# Mutating a nanobody against a pyruvate kinase C-terminal domain-containing protein

The target is a pyruvate kinase C-terminal domain-containing protein, possibly one domain of it. The binding site consists largely of loops, with contributions from helices and strands, and mixes hydrophobic patches with polar and charged groups.

Target sequence: MPNEVWKTVYFEKAGRENTDETLSLAKERAEKLGIRNVVIASITGATGVKASEVFKGFNLVVVTSVAGFEEPNVQNFLPGNRAIIGESGAKMATAAHAFGTLGRAVRKKFNTIQVDEIIANVLRLFGQGVKVACEVSCMAVDAGLLRTDEDAVAIGGTKYGSDTAIIIRPSNTHTFFDARIREIICKPRL

Starting nanobody: QVQLVESGGGLVQAGGSLRLSCAASGFTDSIDYMRWYRQAPGKEREWVAAIDPEDGTTYYADSVKGRFTISRDNAKNTVYLQMNSLKPEDTAVYYCNVLQIHNELRGKNYWGQGTQVTVSA

Co-folded model of the target and the binder:
């Protein structure tokens, strides 16, 4: 069996200007591999709306930020975007972040770095987008919206928008080391 | 130091108009979302309007659609809220807000001190 050769796209600059290309590259690879599962982070829903157009016919999961991350009871997701995403048939997940839940609380109270924060920083060696992509894949599995026995495209970014896409066999958060990052479709060079 | 300073509030009769302004200063990067919220006495703070930093798309709460218009001047880091056809129900303290996005899962909110808008019957 010959090895497959496929491209990885490295962006010269990180950030939101790469969003359309990231989504396009992710769709191209997903179709090539027959992957129907897609998960993407979207704090306001703007990126989620773009994804809902690109990934029609896919199992798209849009993961929001947790309510109250910086200020209690504040959710930054715009109401109109929720309606558009819902009407497209995409699913939404809102939950505690996989790599910053109780670990963040312990660090803030006791000034002691926690294991989930260390894992997050190891993933950031590949860029913030890889860390976010892994994080939302766990959150979607924990919400029952992705299966652990099917591959998914996971999409994240360095700041607003998307600049990173990976192929992952996802896991629950508590079984994170069962996950397999199979491919990096695109990321900032750094 | 980050500052958001609202102006333009006041007393107006029902059916009247007001224009709110919010000048933002102290940000080291370009400003992402600029938004307006309001809080009536005894009620929770509610979102009113937002303007997208990328393409200028505007968003409005259902209660203000067609009457309020948000706009921004990126050169001045200033957001405006044109409020037309004001109703007594619009009486509130109006807060300017900036959402600076760290990533698609995390952002930081900055708030102004608020400006009072009072709409009399």
């Amino acid at each position: 069996m010959p090895n497959e050769v496929w491209k990885t796209v490295y962006f010269e600059k990180a950030g939101r200007e790469n969003t359309d290309e990231t989504l396009s590259l992710a769709k191209e690879r997903a179709e090539k591999l027959g992957i129907r599962n897609v998960v993407i982070a979207s704090i306001t829903g703007a990126t989620g709306v773009k994804a809902s157009e690109v990934f029609k016919g896919f199992n798209l999961v849009v993961v929001t930020s947790v309510a109250g991350f910086e200020e209690p009871n504040v959710q930054n997701f715009l109401p109109g975007n929720r309606a558009i995403i819902g009407e497209s048939g995409a699913k939404m997940a809102t939950a505690a972040h996989a790599f910053g839940t109780l670990g963040r609380a312990v660090r803030k109270k006791f000034n002691t770095i926690q294991v989930d924060e260390i894992i997050a920083n190891v993933l950031r060696l590949f860029g913030q987008g890889v860390k976010v992509a892994c994080e939302v894949s766990c959150m979607a599995v924990d919400a029952g919206l992705l299966r652990t026995d099917e591959d998914a495209v996971a999409i994240g970014g360095t700041k607003y928008g998307s600049d990173t896409a990976i192929i992952i066999r996802p896991s629950n958060t508590h079984t994170f080391f069962d996950a397999r990052i199979r491919e990096i479709i695109c990321k900032p060079r750094l | 130091q980050v500052q958001l300073v609202e102006s333009g509030g006041g007393l107006v009769q029902a059916g009247g108009s007001l224009r709110l302004s919010c000048a933002a200063s102290g940000f080291t990067d370009s400003i992402d979302y600029m938004r307006w919220y309001r809080q009536a006495p005894g009620k929770e703070r509610e979102w009113v309007a937002a303007i997208d930093p990328e393409d200028g798309t505007t968003y409005y709460a259902d209660s203000v659609k067609g009457r309020f218009t948000i706009s921004r001047d990126n050169a001045k880091n200033t957001v405006y809220l044109q409020m037309n056809s004001l109703k007594p129900e619009d009486t509130a303290v109006y807060y300017c807000n900036v959402l600076q996005i760290h990533n698609e899962l995390r952002g930081k909110n900055y708030w102004g001190q608020g400006t009072q808008v009072t709409v009399s019957a």

Residues are numbered sequentially along each chain, not by an antibody scheme. All structures and effects on binding are computed predictions, not measurements.

In the starting model, the binder's CDR3 loop places E104 among target A41, S42, I43, T47, Y160 and G161, and L105 against target A41, V63, V132, E135 and V136. Binder Y33 meets target T44 and Y160, while binder W47 and Y59 rest on target L78. Each round mutates the running best, initially this design, and is compared with it.

## Round 1: G107K

The CDR3 mutation G107K is predicted to be very harmful and is dropped. The glycine only grazes target I43 and E70, and with lysine the complex cannot be modelled reliably. Although lysine could in principle pair with E70, the loop may lack room for a side chain or need a backbone shape that favors glycine.

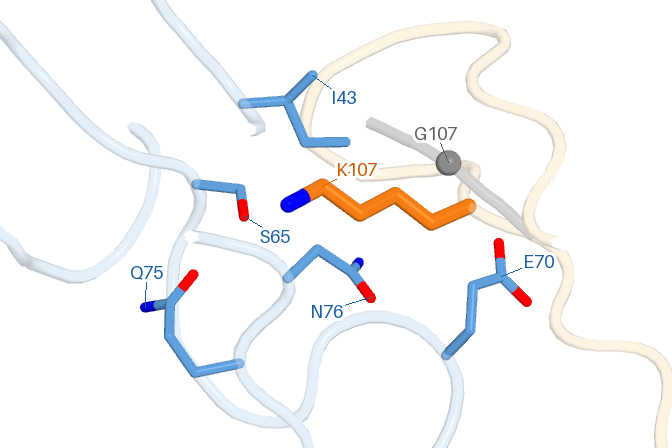
G107K laid onto the earlier pose, with the old residue gray, the new one orange and target residues, including I43, E70 and N76, blue. Throughout, dashed lines are the polar contacts of just the one model drawn; only those that persist from model to model count as bonds in the text.

## Round 2: I101V, N103T and E104Y

Together, I101V, N103T and E104Y are far inferior by the score, so the starting design stays. In that design, binder I101 lies against target I43 and Y160, and binder N103 against target V132. Binder E104 hydrogen-bonds to target T47 and the backbones of I43 and G161. The variant has no dependable pose. Losing the glutamate's bonds is a plausible cause, but the three mutations cannot be separated.

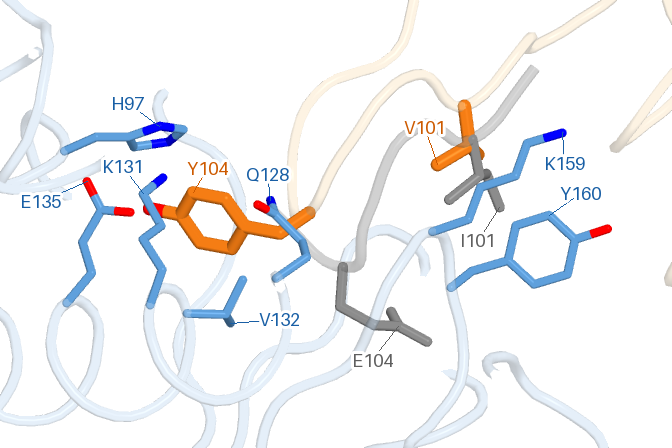
E104Y and I101V, with target residues including H97, V132 and Y160.

## Round 3: G107R

G107R is predicted to be severely harmful and is rejected. Glycine's light contact with target I43 and E70 again gives way to an uncertain placement of the binder. Two long, positive side chains now behave alike, suggesting that a nearby negative charge cannot compensate for disturbing this part of CDR3.

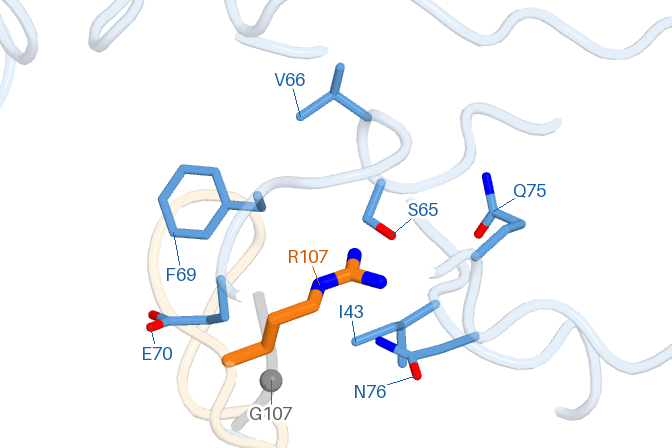
G107R laid onto the earlier pose, near target I43, F69, E70 and N76.

## Round 4: E54G, H102F and R106S

The combination of E54G, H102F and R106S is superior by the score and becomes the running best. In CDR2, G54 gives up a salt bridge to target K50. In CDR3, position 102 trades a hydrogen bond to target Q128 for a backbone-to-backbone bond with target K159. Binder S106 still touches target F69, but sheds both arginine's salt bridge to target E70 and its proximity to the positive target R104.

Elsewhere, binder D29 gains a salt bridge to target K159, and binder R45 loses one to target E71. Relief of repulsion and the new backbone bond may outweigh the losses, though no single mutation can be credited.

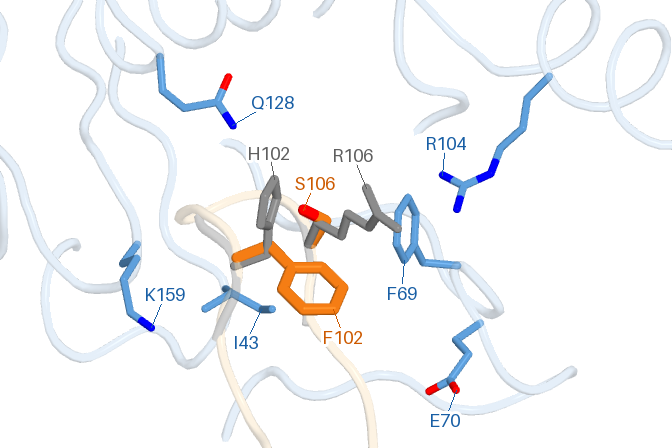
R106S and H102F, with target F69, E70, R104, Q128 and K159.

## Round 5: F102G and G107S

Pairing F102G with G107S is predicted to do great harm, and neither is kept. Beforehand, binder F102 bonds to the backbone of target K159, and binder G107 brushes target I43, F69 and E70. Afterward, no trustworthy pose emerges. Glycine at 102 may loosen the loop, or even serine may be too much at 107.

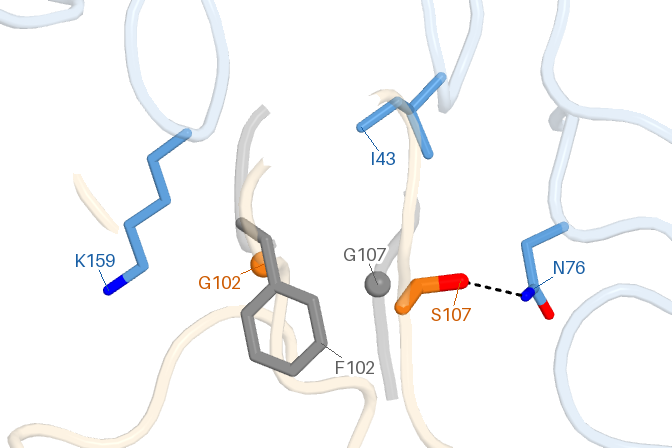
G107S and F102G, with target I43, N76 and K159.

## Round 6: K108R and N109Q

With K108R and N109Q in CDR3, the design is inferior by the score and is set aside. Arginine rests against target E70 as lysine does. Glutamine keeps the hydrogen bond to target N76, but position 109 loses its backbone bond to target E70. Binder D29, R35 and D52 also lose their links to target K159, N76 and Y160, respectively. Even conservative mutations can apparently unsettle distant contacts.

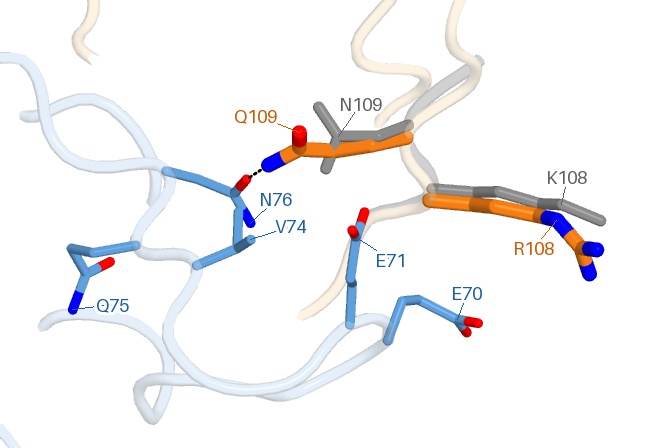
N109Q and K108R, with target E70, E71, V74 and N76.

## Round 7: Y59T

Y59T, in CDR2, is predicted to be harmful, so tyrosine stays. Its ring lies against target L78 and N81, which threonine hardly reaches, and the salt bridge from binder D29 to target K159 also disappears. The short, branched side chain probably covers too little of this surface.

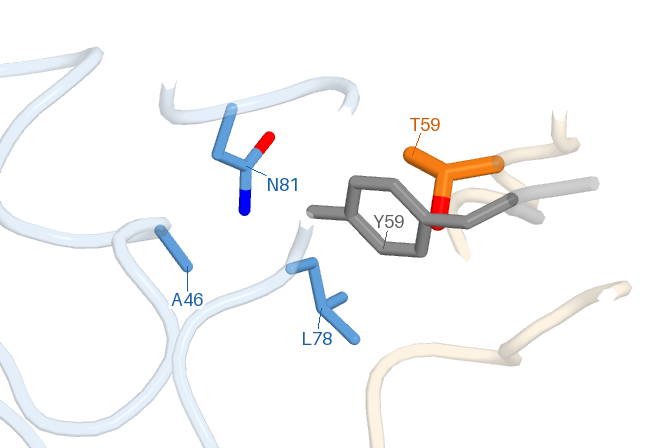
Y59T, with target A46, L78 and N81.

## Round 8: F102D and K108R

F102D with K108R is predicted to be harmless but brings no gain, leaving the running best unchanged. Aspartate preserves the backbone bond to target K159, and arginine preserves the contact with target E70. A bond made through the main chain may explain why position 102 accepts such different side chains, although the two mutations could also offset each other.

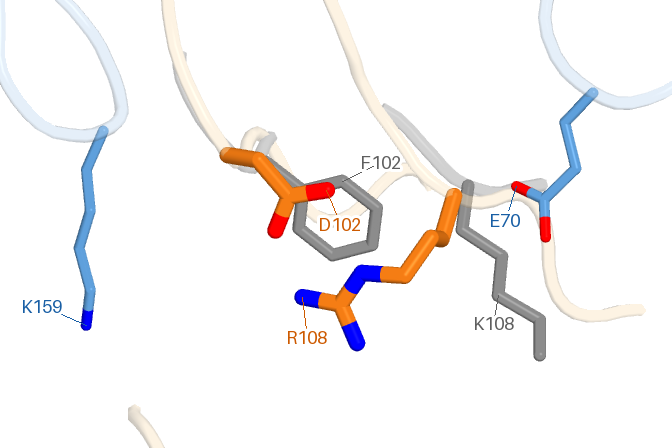
F102D and K108R, with target E70 and K159.

## Round 9: Q100V

Q100V is predicted to be helpful and is carried forward. Neither residue at this CDR3 position makes a lasting target contact, so direct contacts do not explain the gain. Elsewhere, binder D52 and D55 form salt bridges with target R16, and binder D32 settles against target Y160. Binder D52 and P53 lose their contacts with that tyrosine, and binder D29 loses its bridge to target K159. Valine favors extended backbones and may act indirectly by adjusting how the loops sit.

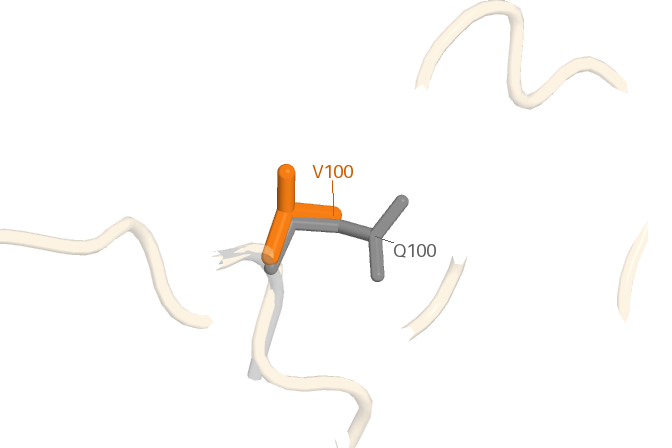
Q100V, with no target residue close enough to be drawn.

## Round 10: Y59I

By the score, Y59I is far inferior, and it is discarded. Tyrosine's packing against target L78 dwindles to slight contact with L78 and N81, and binder Y33 loses its hydrogen bond to target T44. Hydrophobicity alone seems insufficient here: isoleucine, like threonine, branches near the backbone and offers no flat face.

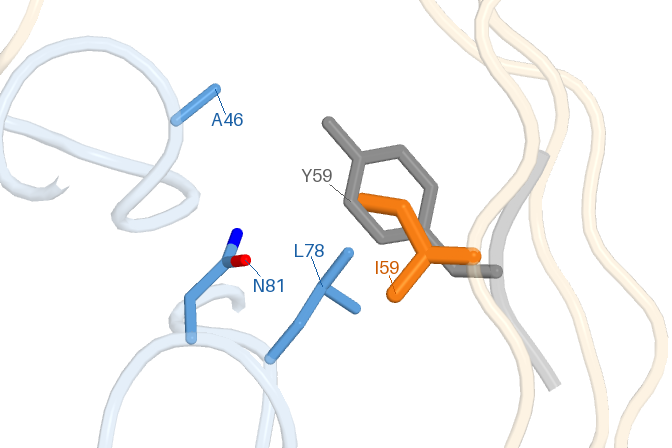
Y59I, with target A46, L78 and N81.

## Round 11: N103D

N103D leaves the score about level and is not adopted. Aspartate maintains this CDR3 position's contact with target V132 and adds a hydrogen bond to target Q128. The new bond may only repay the cost of drawing a charged group out of water.

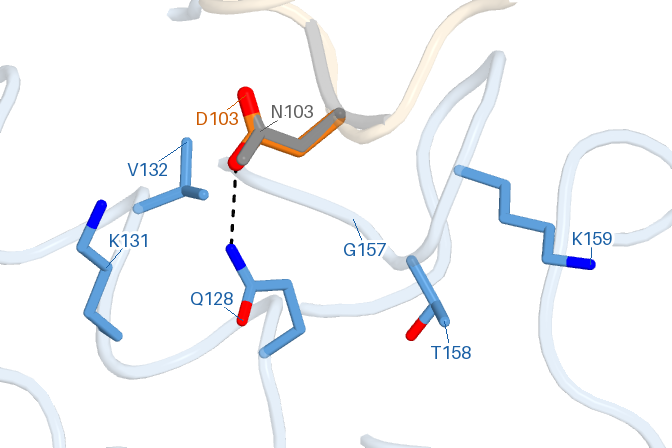
N103D, with target residues including Q128, K131 and V132.

## Round 12: N109Q

On its own, N109Q is predicted to be harmful, and asparagine is retained. Both amides hydrogen-bond to target N76, so the contacts offer no clear explanation. Glutamine's extra methylene may make the same bond costlier to hold. The result suggests that N109Q contributes to the decline in round 6.

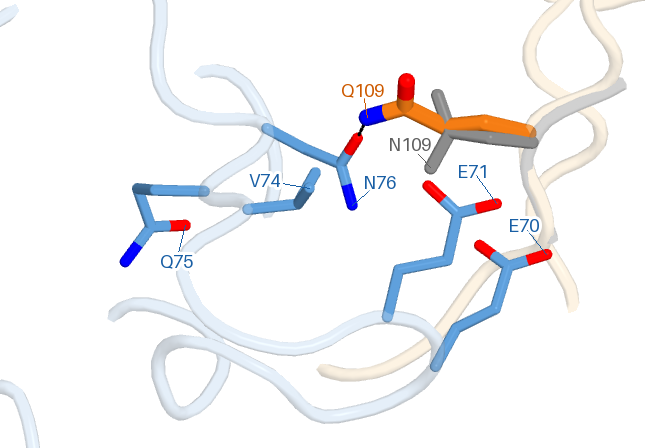
N109Q, with target E70, E71, V74 and N76.

## Round 13: E104S and S106I

The variant carrying E104S and S106I is greatly inferior by the score and goes no further. Serine at 104 abandons glutamate's bonds to target I43, T47 and G161, bonding instead to the backbone of target G157 and K159. Binder L105 loses target V132 and gains target H97, while position 106 still touches target F69. The rearrangement points toward E104S, but this pair does not isolate it.

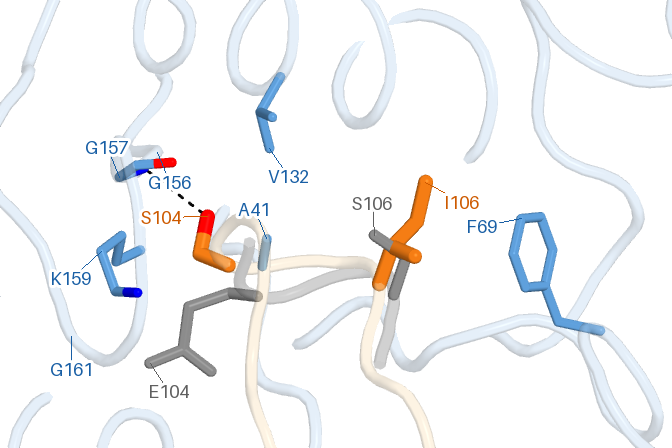
E104S and S106I, with target F69, V132, G157, K159 and G161.

## Round 14: P53V and K108R

P53V and K108R are jointly predicted to be helpful, and both enter the running best. Neither proline nor valine at CDR2 position 53 holds a steady target contact. Arginine at 108 keeps lysine's packing against target E70 and adds a salt bridge to it. That bridge is an appealing explanation, yet K108R forms none in rounds 6 and 8, where the designs do not improve. Replacing the rigid proline may matter too.

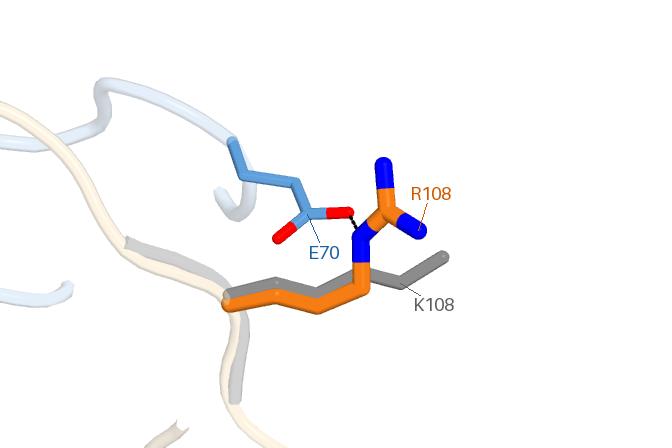
K108R, with target E70.

## Round 15: D55E

The CDR2 mutation D55E is predicted to be harmless, with no advantage, so aspartate remains. Glutamate keeps the salt bridge to target R16, packs against that residue and adds a bridge to target K50. Extra ion pairs may be worth little when water competes for them and a longer side chain must be held still.

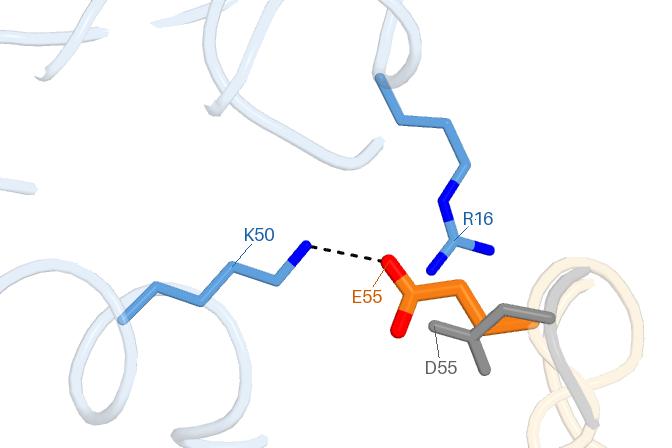
D55E, with target R16 and K50.

## Round 16: D52G

D52G is inferior by the score and is not kept. Glycine removes this CDR2 position's salt bridge to target R16, and binder D55 loses its own bridge to the same arginine. The two aspartates appear to work together, with D52 perhaps positioning the arginine or the binder loop.

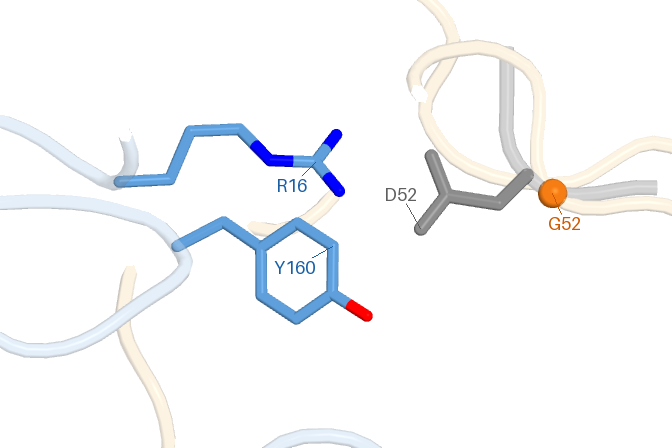
D52G, with target R16 and Y160.

## Round 17: Y59H

Y59H is predicted to be essentially neutral, and the running best stands. Histidine lies against target L78 as tyrosine does, and binder D52 regains a hydrogen bond to target Y160. Set beside threonine and isoleucine, this result suggests that a flat ring is what position 59 needs.

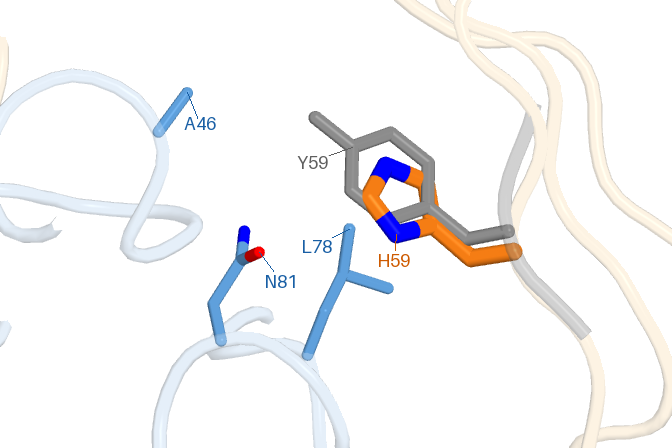
Y59H, with target A46, L78 and N81.

## Round 18: E104F

E104F is predicted to be highly harmful, so glutamate stays. Phenylalanine finds ample packing, including target A41, V63, H97, V132 and V136, and its backbone bonds to target S65. However, the hydrogen bonds to target I43, T47 and G161 vanish. Despite some gains elsewhere, binder Y33 and R35 also lose their bonds to target Y160 and N76, respectively. This single mutation indicates that hydrophobic bulk does not replace glutamate's polar network.

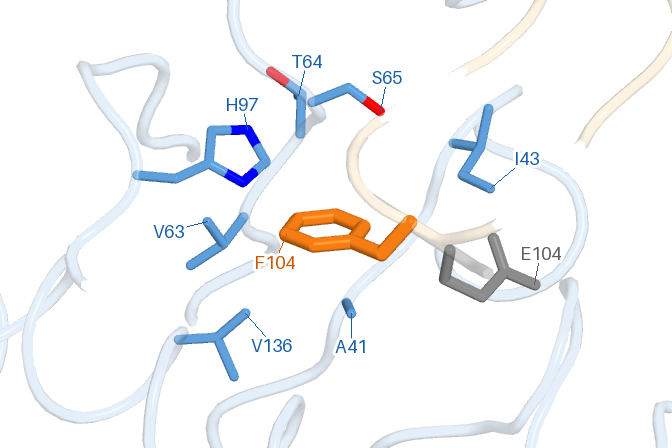
E104F, with target residues including A41, V63, S65, H97 and V136.

## The final design

The overall best is the design from round 14, which carries P53V, E54G, Q100V, H102F, R106S and K108R. It is far superior to the start by the score, and its interface is predicted with confidence.

Final sequence: QVQLVESGGGLVQAGGSLRLSCAASGFTDSIDYMRWYRQAPGKEREWVAAIDVGDGTTYYADSVKGRFTISRDNAKNTVYLQMNSLKPEDTAVYYCNVLVIFNELSGRNYWGQGTQVTVSA

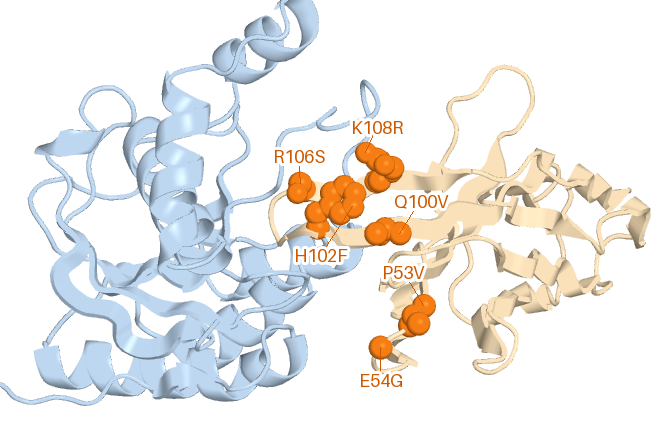
The whole final complex, with the target pale blue, the binder pale orange and side chains that differ from the start as orange spheres.

## What this target wants from a binder

The predictions favor a CDR3 anchored by glutamate at 104, whose carboxylate suits the backbone groups of target I43 and G161 and the hydroxyl of target T47. Binder I101 and L105 supply hydrophobic packing around it, though neither is tested alone. Glycine is preferred at 107, and asparagine at 109 opposite target N76. The best design also has an uncharged residue at 106 and arginine at 108 facing target E70, each introduced alongside other mutations. Valine at 100 helps without touching the target.

In CDR2, the predictions favor a ring at 59, either tyrosine or histidine, against target L78, and acidic residues at 52 and 55 facing target R16. Binder Y33, R35, W47, L99 and W111 contact the target in both the starting and final models, but are never varied. Binder positions 102 and 103 appear to allow some choice.

The changes to avoid are replacing E104, adding a side chain at 107, lengthening N109, putting a β-branched residue at 59 and removing the side chain of D52. Additional contacts alone do not ensure better predicted binding, especially when they displace the hydrogen bonds around binder E104.